# Fitting a minibinder to cyclic pyranopterin monophosphate synthase

Target, a bacterial cyclic pyranopterin monophosphate synthase: MVQSKEFTHLNTQGEVHMVDISEKNDTERTALAYGEIHMLEATAEAIQTQMIKKGEVLQVARVAGITAAKRTFEWIPLCHLVALTKCEIQFDWRNQTCLEVRCFTKTVGSTGVEMEALTGVQAALLTIYDMCKAIDRGMTMTNIGLLEKNGGRSGHFIRSSIKSKESDE

Starting minibinder, 85 residues: SYDHKNLTVEELAIGIMGQFARMGLEPSDFDYLTEEDIKAASKYLLDNLSDEELRSLAEDGKKAGYSQEVYDITVEAAKEYRAEQ

Backbone model:
């Protein structure tokens, strides 16, 4: 004994079909990704004192990250071109030898932007590696992942390590 | 790195902007970059591109549609780069 709703359409299987609204509407989409690069103490000091001959490492990495995020569709086969309205890259020294990169992406559109955030992080990390490799080929890029995403039909995601830290307040 | 003797600072700046355009930077992307970011990226490119390569980018730089402010910052970066050599 299935009751149908008068303002919705049901197929012969009793499924509610809400196709036109969600498929056609652009919505705000955001994502935040992170990653780490681990290095020798001397390398970290060189970055922070700008002793690297090729210029200011983190500023160059920020530009590289932004440009790579916009070009994600060129190497991730199932990603579509996305017009980002914001792409922001932030750096945080987690300790003396570990630098965290974060990339925040935003669009108004029909697709999520988590792949663009992840790409921005990785390109920034690769750029740091490239600029410093002459003094530290042993650097490792680790703990690359998604911290948060919002918008779209998959809803809100927050990485559980963030939830755990917030609850420890 | 390069001494960039065969181009003016204005020609270097146009080449740098050509490379920015080839990297996919649109005029609006500079709203999220500081002057320091633009100068650092410009100097990095001057370390890594020859005069011949920068000259080959001039048409792309002229077509990029970047603001006068971006151009002026890039010119200043080229001046600073030469002074640091």
């Amino acid at each position: 004994m299935v009751q149908s709703k008068e303002f919705t359409h049901l197929n012969t299987q009793g499924e509610v079909h809400m196709v036109d609204i969600s498929e056609k509407n652009d919505t705000e989409r955001t994502a935040l990704a992170y990653g780490e690069i681990h290095m020798l103490e001397a390398t970290a000091e060189a970055i922070q004192t700008q002793m690297i001959k090729k210029g200011e490492v983190l500023q160059v990495a920020r530009v590289a990250g932004i440009t790579a995020a916009k070009r994600t569709f060129e190497w991730i086969p199932l990603c579509h071109l996305v017009a980002l309205t914001k792409c922001e890259i932030q750096f945080d020294w987690r300790n003396q030898t570990c630098l965290e990169v974060r990339c925040f992406t935003k669009t108004v559109g029909s697709t999520g932007v988590e792949m663009e955030a992840l790409t921005g992080v990785q390109a920034a990390l690769l750029t740091i590696y490239d600029m410093c490799k002459a003094i530290d080929r042993g650097m490792t890029m680790t703990n690359i992942g998604l911290l948060e995403k919002n918008g779209g039909r998959s809803g809100h995601f927050i990485r559980s390590s963030i939830k755990s830290k917030e609850s420890d307040e | 790195s390069y001494d960039h003797k065969n181009l003016t600072v204005e020609e270097l700046a146009i080449g740098i902007m050509g490379q920015f355009a080839r990297m996919g930077l649109e005029p609006s992307d500079f709203d999220y970059l500081t002057e320091e970011d633009i100068k650092a990226a410009s100097k990095y490119l001057l370390d890594n591109l020859s005069d011949e390569e920068l000259r080959s980018l001039a048409e792309d730089g002229k077509k990029a549609g970047y603001s006068q402010e971006v151009y002026d910052i890039t010119v200043e970066a080229a001046k600073e780069y030469r002074a640091e050599q």

The site runs along a helical face of the target that displays Gln59, Val60, Arg62, Val63, Ile66, Thr67, Lys70 and Arg71. Around it lie the target's strand residues Thr85 to Cys87, a loop carrying Lys54 and Glu56, and another helix carrying Asp130 and Met131. The binder meets this surface with its first three helices and the loops between them.

All structures and changes in binding described here come from a computer model, with no laboratory measurement. Each candidate makes one edit to the running best, initially the starting minibinder, and is compared with it.

## The target's Lys70, Val63 and neighboring strand

What happens with threonine in place of Glu26, in the loop after the binder's first helix?

The candidate ranks about the same, and the edit is not kept. Glu26 lies against the target's Lys70 and forms a salt bridge with it, whereas the shorter, neutral threonine hardly reaches that lysine. This charge pair appears dispensable, perhaps because the binder's Asp29 also pairs with Lys70.

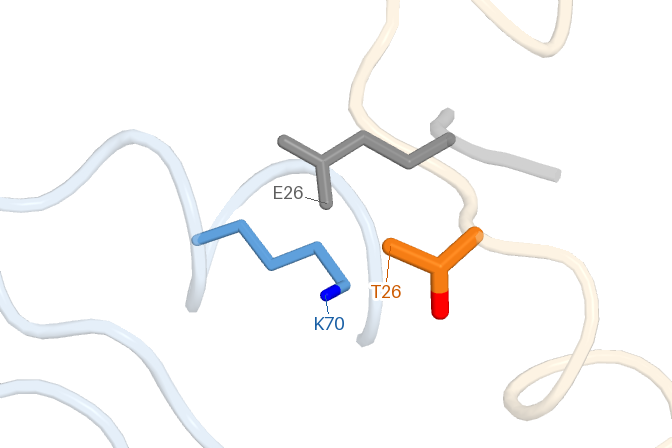
Threonine (orange) in place of the binder's Glu26 (gray), with the target's Lys70 in blue. Here and below, any dashes link polar atoms that lie close in one sampled model; the text goes by what most predictions agree on, which may be fewer bonds.

How does the binder fare with glycine in place of Ala41, in its third helix?

The edit is predicted to diminish binding, so alanine stays. Its methyl group rests on the target's Val63, and the model cannot place the glycine with confidence. Glycine has no side chain to offer the valine and also tends to loosen helices, so either effect could be responsible.

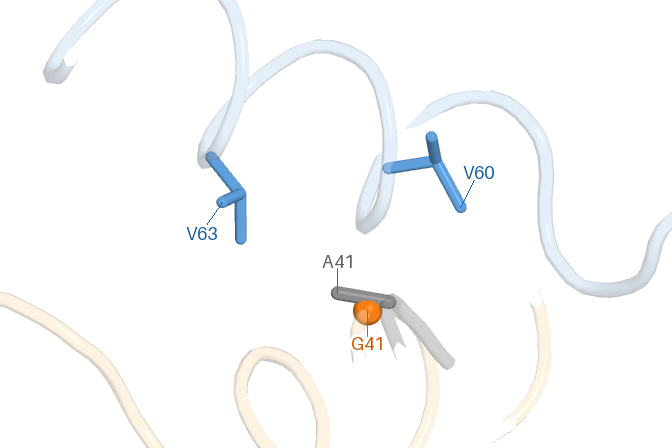
Glycine in place of the binder's Ala41, with the target's Val60 and Val63.

What is the effect of histidine in place of Ser28, in the binder's second helix?

This candidate ranks higher and becomes the running best. Serine makes no consistent contact with the target, while histidine reaches the strand and settles against the target's Thr85. The larger ring probably helps by covering surface that serine is too short to touch.

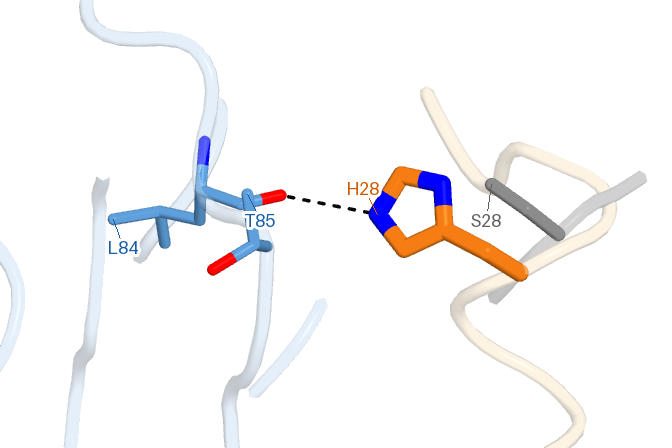
Histidine in place of the binder's Ser28, with the target's Leu84 and Thr85.

## The helical face around the target's Thr67

How does methionine in place of Leu25, in the loop after the binder's first helix, compare?

It is disfavored by the calculation, and leucine stays. Both side chains lie against the target's Thr67, so the local contact does not explain the difference. Elsewhere, the binder's Asp47 loses touch with the target's Lys54. A flexible, unbranched methionine may seat the loop less precisely than leucine does.

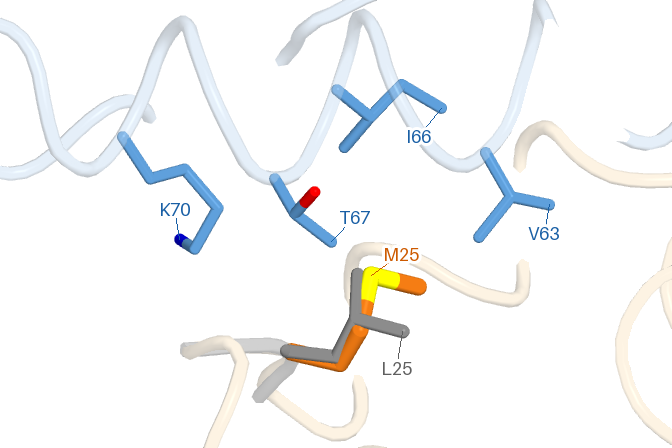
Methionine in place of the binder's Leu25, with the target's Val63, Ile66, Thr67 and Lys70.

What about tryptophan in place of Leu25?

This candidate ranks far lower and is set aside. Tryptophan gains contact with the target's Val63 and Ile66 and hydrogen bonds to its Thr67. However, the binder's Glu26 loses its salt bridge to the target's Lys70, and the binder's His28 and Leu33 part from the target's Thr85 and Val63, respectively. The bulky ring seems to make its own contacts at its neighbors' expense.

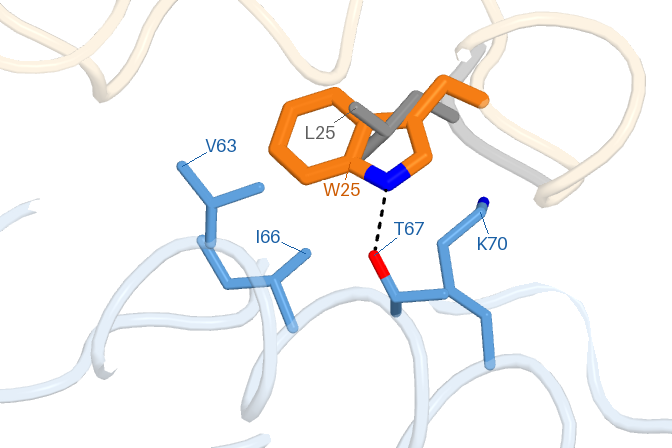
Tryptophan in place of the binder's Leu25, with the target's Val63, Ile66, Thr67 and Lys70.

What follows from alanine in place of Leu33, in the loop between the binder's second and third helices?

The edit is predicted to destabilize the complex greatly and is dropped. Leucine spans the target's Arg62, Val63 and Ile66, while alanine's placement is uncertain. Those two hydrophobic side chains and the arginine's hydrocarbon stem make a patch well suited to leucine, and a lone methyl group is probably too small to cover it.

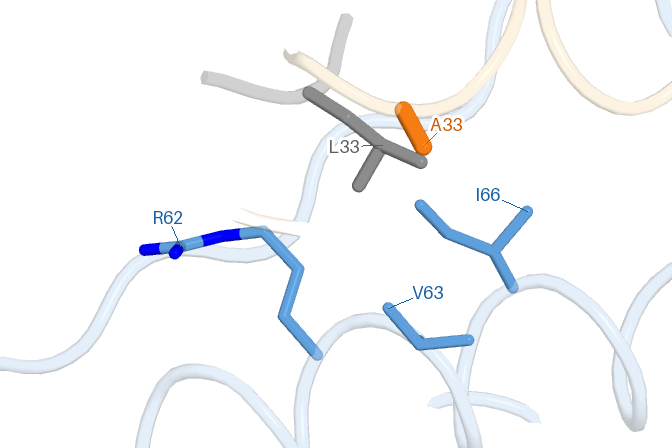
Alanine in place of the binder's Leu33, with the target's Arg62, Val63 and Ile66.

Where does tryptophan in place of Met23, at the end of the binder's first helix, leave the design?

It is less likely to bind, by the model, so methionine remains. Methionine rests on the target's Thr67, and tryptophan keeps that contact while also reaching the target's Val63. The contacts alone do not account for the decline, though a rigid ring may fit here less easily than a flexible chain.

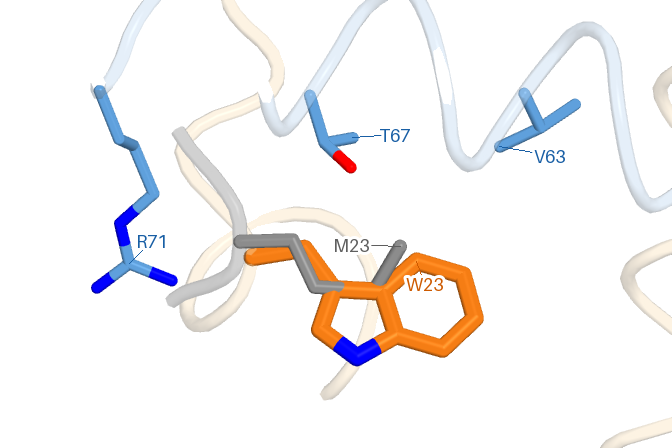
Tryptophan in place of the binder's Met23, with the target's Val63, Thr67 and Arg71.

What does asparagine in place of Asp29 do in the binder's second helix?

It is predicted to diminish binding sharply, and aspartate stays. Asp29 sits against the target's Lys70 in a salt bridge, but the model finds no reliable position for asparagine. The two side chains are nearly the same size, which points to the negative charge as the important feature. Removing the charge from the binder's Glu26 makes little difference, so two partners of one lysine need not matter equally.

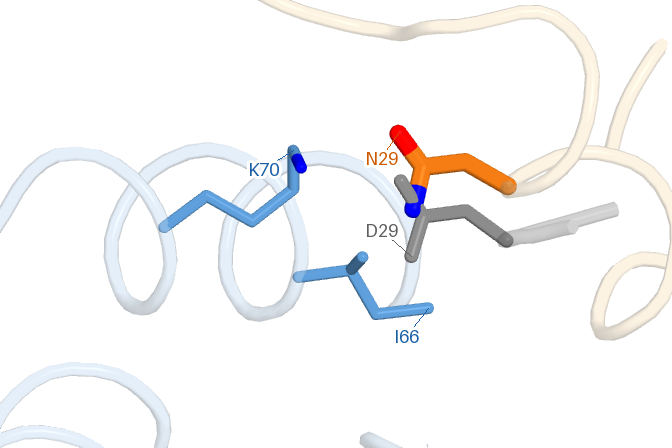
Asparagine in place of the binder's Asp29, with the target's Ile66 and Lys70.

Back on the binder's first helix, how does histidine in place of Met23 perform?

The candidate ranks lower and is not carried forward. Histidine touches the target's Thr67 just as methionine does, so no lost contact explains the result. Since a small ring and a large one are both disfavored, ring shape or stiffness is a more plausible cause than bulk alone.

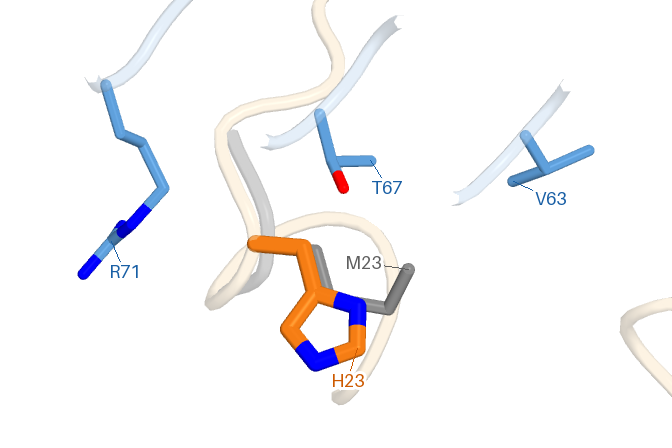
Histidine in place of the binder's Met23, with the target's Val63, Thr67 and Arg71.

## The binder's first two helices and their connecting loop

What comes of phenylalanine in place of Tyr32, in the binder's second helix?

Predicted binding is essentially unchanged, and tyrosine stays. Tyrosine leans on the target's Lys86 and hydrogen bonds to the backbone of its Thr85. Phenylalanine keeps the lysine contact but, lacking the hydroxyl, gives up that bond. The contact between the binder's Asp47 and the target's Lys54 also disappears. Neither seems to contribute much, which makes the same Asp47 loss a poor explanation for the result with methionine at binder position 25.

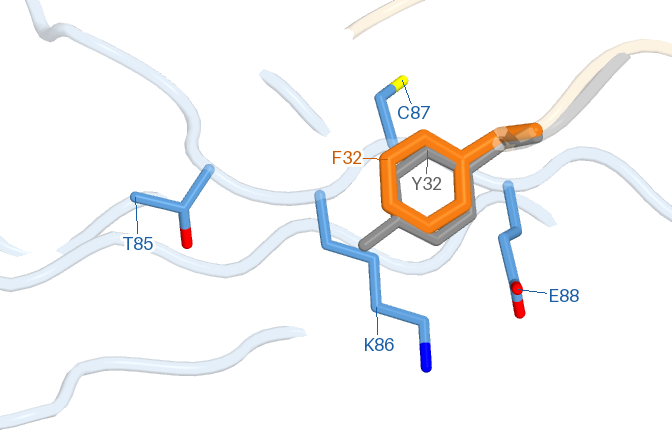
Phenylalanine in place of the binder's Tyr32, with the target's Thr85, Lys86, Cys87 and Glu88.

How does the binder respond to valine in place of Leu25, in the connecting loop?

The edit is strongly disfavored by the calculation and is discarded. Leucine lies against the target's Thr67, but valine, one carbon shorter, only grazes it. Taken with methionine and tryptophan, this suggests that being hydrophobic is not enough here. The position seems to need leucine's particular reach and shape.

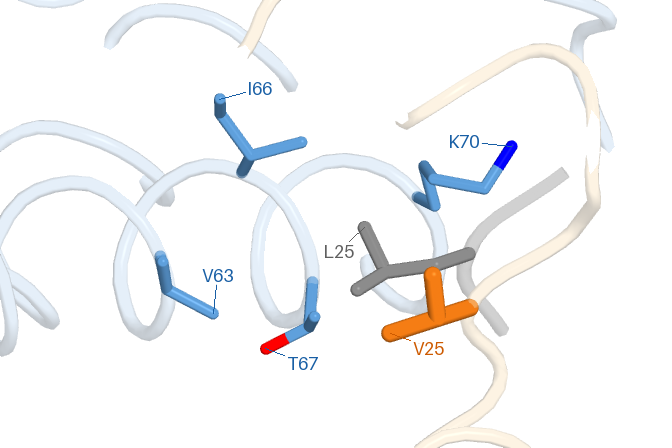
Valine in place of the binder's Leu25, with the target's Val63, Ile66, Thr67 and Lys70.

What happens with glutamate in place of Arg22, in the binder's first helix?

The edit is predicted to boost binding and joins His28 in the running best. Both residues make a backbone hydrogen bond to the target's Arg71, so direct contacts do not explain the gain. Longer-range electrostatics might: the target's Lys70 and Arg71 make this end of the site positive, which should suit a nearby acid better than another arginine.

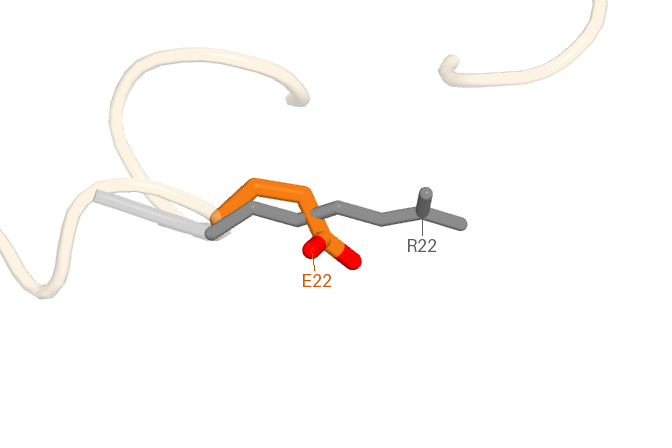
Glutamate in place of the binder's Arg22, with no target residue near enough to be drawn.

## Across the site, from the target's Glu56 to Arg71

What is the effect of arginine in place of Glu36, in the binder's third helix?

The edit is predicted to stabilize the complex greatly, and this candidate becomes the running best. Glutamate touches the target's Glu56 and Gln59 and hydrogen bonds to the latter, but it puts two negative charges close together. Arginine touches the same residues, gives up the hydrogen bond and forms a salt bridge with Glu56. Turning repulsion into attraction probably accounts for the size of the gain.

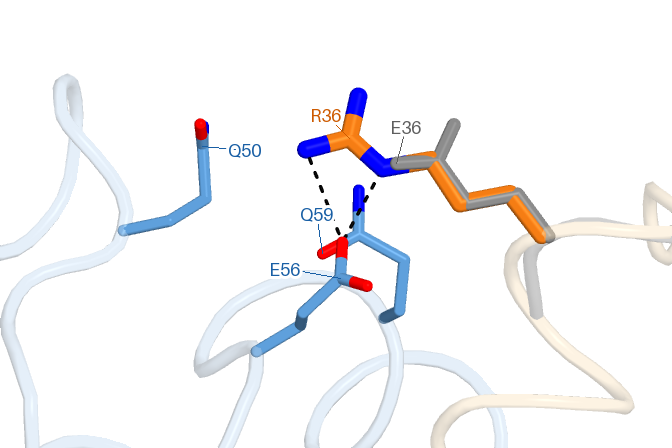
Arginine in place of the binder's Glu36, with the target's Gln50, Glu56 and Gln59.

How does aspartate in place of Gly24 fare, just after the binder's first helix?

It ranks about level with the running best, so glycine stays. Glycine only brushes the target's Lys70, while aspartate makes a backbone hydrogen bond to that lysine and a salt bridge with the target's Arg71. Next to it in the loop, however, the binder's Leu25 comes away from the target's Thr67. The gains and the loss may cancel.

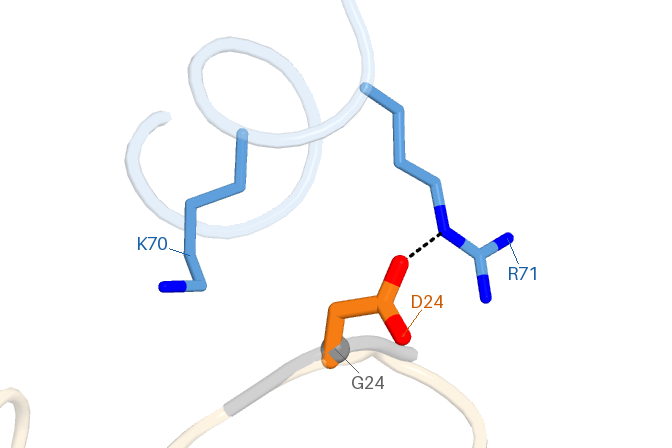
Aspartate in place of the binder's Gly24, with the target's Lys70 and Arg71.

What does threonine in place of Arg36 do in the binder's third helix?

The candidate is less likely to bind, by the model, and arginine is retained. Threonine still meets the target's Gln59 but loses both the packing and the salt bridge with the target's Glu56. A neutral side chain brings no charge repulsion, so the decline suggests that arginine contributes something beyond simply removing an acid.

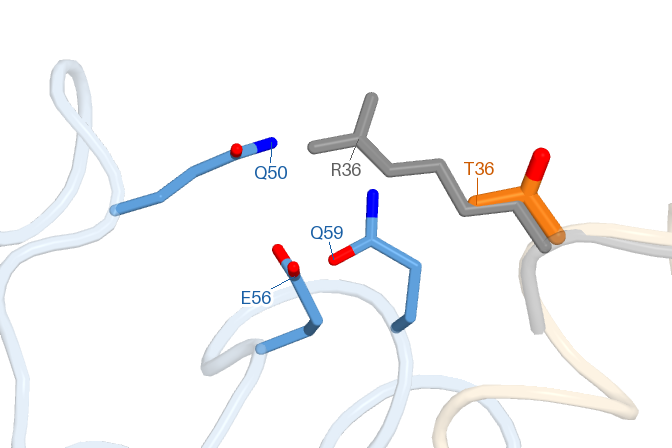
Threonine in place of the binder's Arg36, with the target's Gln50, Glu56 and Gln59.

On the binder's second helix, what follows from aspartate in place of Tyr32?

The calculation shows no clear preference, and tyrosine stays. In the running best, tyrosine's only steady contact is with the target's Lys86. Aspartate keeps it, adds a salt bridge, and both touches the target's Cys87 and hydrogen bonds to its backbone. The cost of stripping water from charged groups may offset these additions. As with phenylalanine, the position appears tolerant.

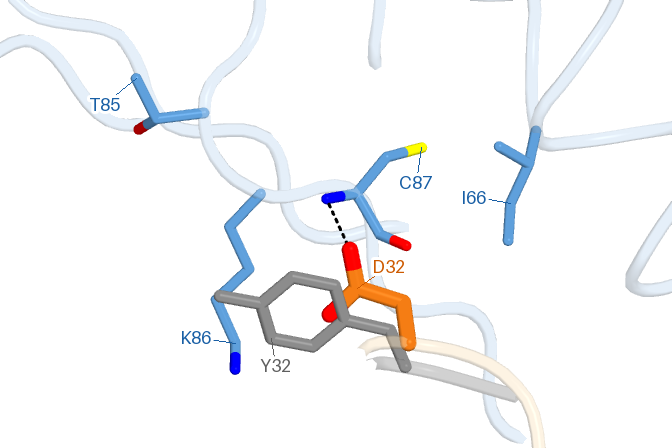
Aspartate in place of the binder's Tyr32, with the target's Ile66, Thr85, Lys86 and Cys87.

And how does aspartate in place of Arg36 compare, on the binder's third helix?

It ranks far lower, so arginine remains. The salt bridge is gone, and the short aspartate makes only glancing contact with the target's Glu56 and Gln59. It also returns a negative charge to the neighborhood of Glu56. Both acids trail arginine by a wide margin and neutral threonine by less, a pattern consistent with charge governing this position.

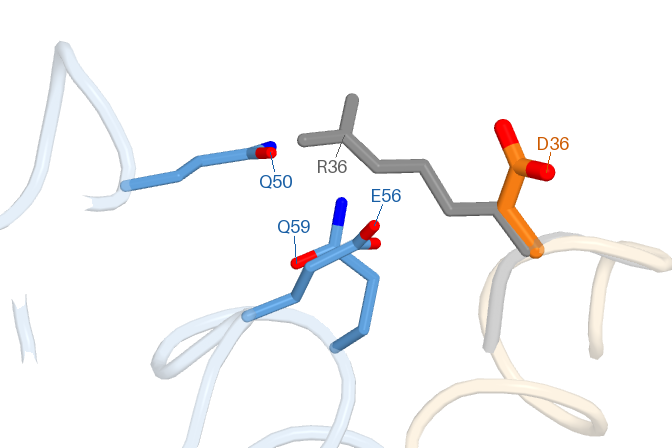
Aspartate in place of the binder's Arg36, with the target's Gln50, Glu56 and Gln59.

What comes of glutamine in place of Met23, in the binder's first helix?

The candidate is about as likely to bind, by the model, and methionine is kept. Glutamine rests on the target's Thr67 as methionine does. It is more polar but similar in length and flexibility. Set beside tryptophan and histidine, it suggests that a slender, adaptable shape matters more here than hydrophobicity.

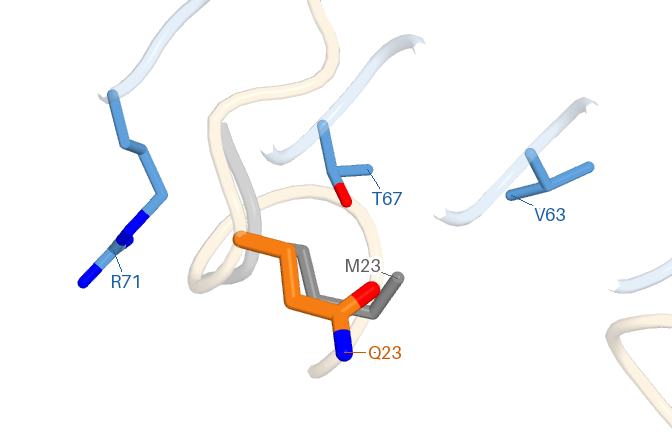
Glutamine in place of the binder's Met23, with the target's Val63, Thr67 and Arg71.

## The whole interface

The best design overall carries glutamate in place of Arg22, histidine in place of Ser28 and arginine in place of Glu36. It ranks far higher than the starting minibinder, and the model is confident in its predicted interface.

Final sequence: SYDHKNLTVEELAIGIMGQFAEMGLEPHDFDYLTERDIKAASKYLLDNLSDEELRSLAEDGKKAGYSQEVYDITVEAAKEYRAEQ

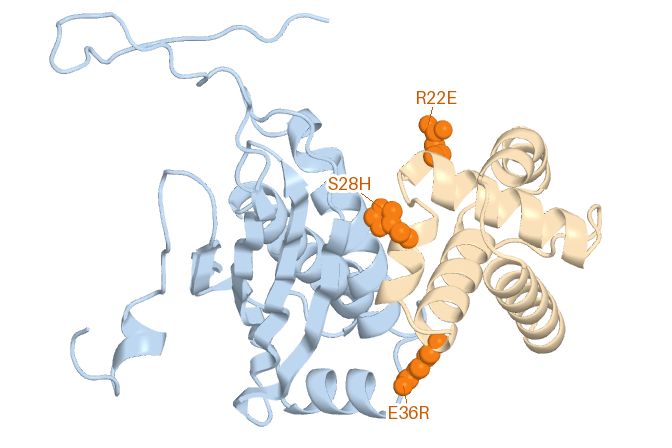
The final complex, with the target in pale blue, the binder in pale orange and the binder's Glu22, His28 and Arg36 side chains as orange spheres.

The predictions favor a binder that matches this target's charges locally. That means arginine at binder position 36, facing the target's Glu56, and aspartate at position 29, facing the target's Lys70. Glutamate is preferred to arginine at position 22, toward the positive end of the site. The binder's Asp37 also pairs with the target's Arg62, and its Tyr44 covers the target's Val60 and Met131, though no candidate tests either.

Along the target's helical face, the predictions favor closely fitted nonpolar side chains: the binder's Leu33 over the target's Val63 and Ile66, Leu25 on the target's Thr67, and Ala41 against the target's Val63. Binder position 23 suits a flexible chain such as methionine or glutamine, and histidine at position 28 extends the interface to the strand. Positions 24, 26 and 32 tolerate the edits tried, even when polar contacts come or go.

By the same predictions, a binder should avoid an acid at position 36, loss of the charge at 29, a ring at 23, glycine at 41, a much smaller side chain at 33, and a shorter, longer or bulkier substitute for leucine at 25.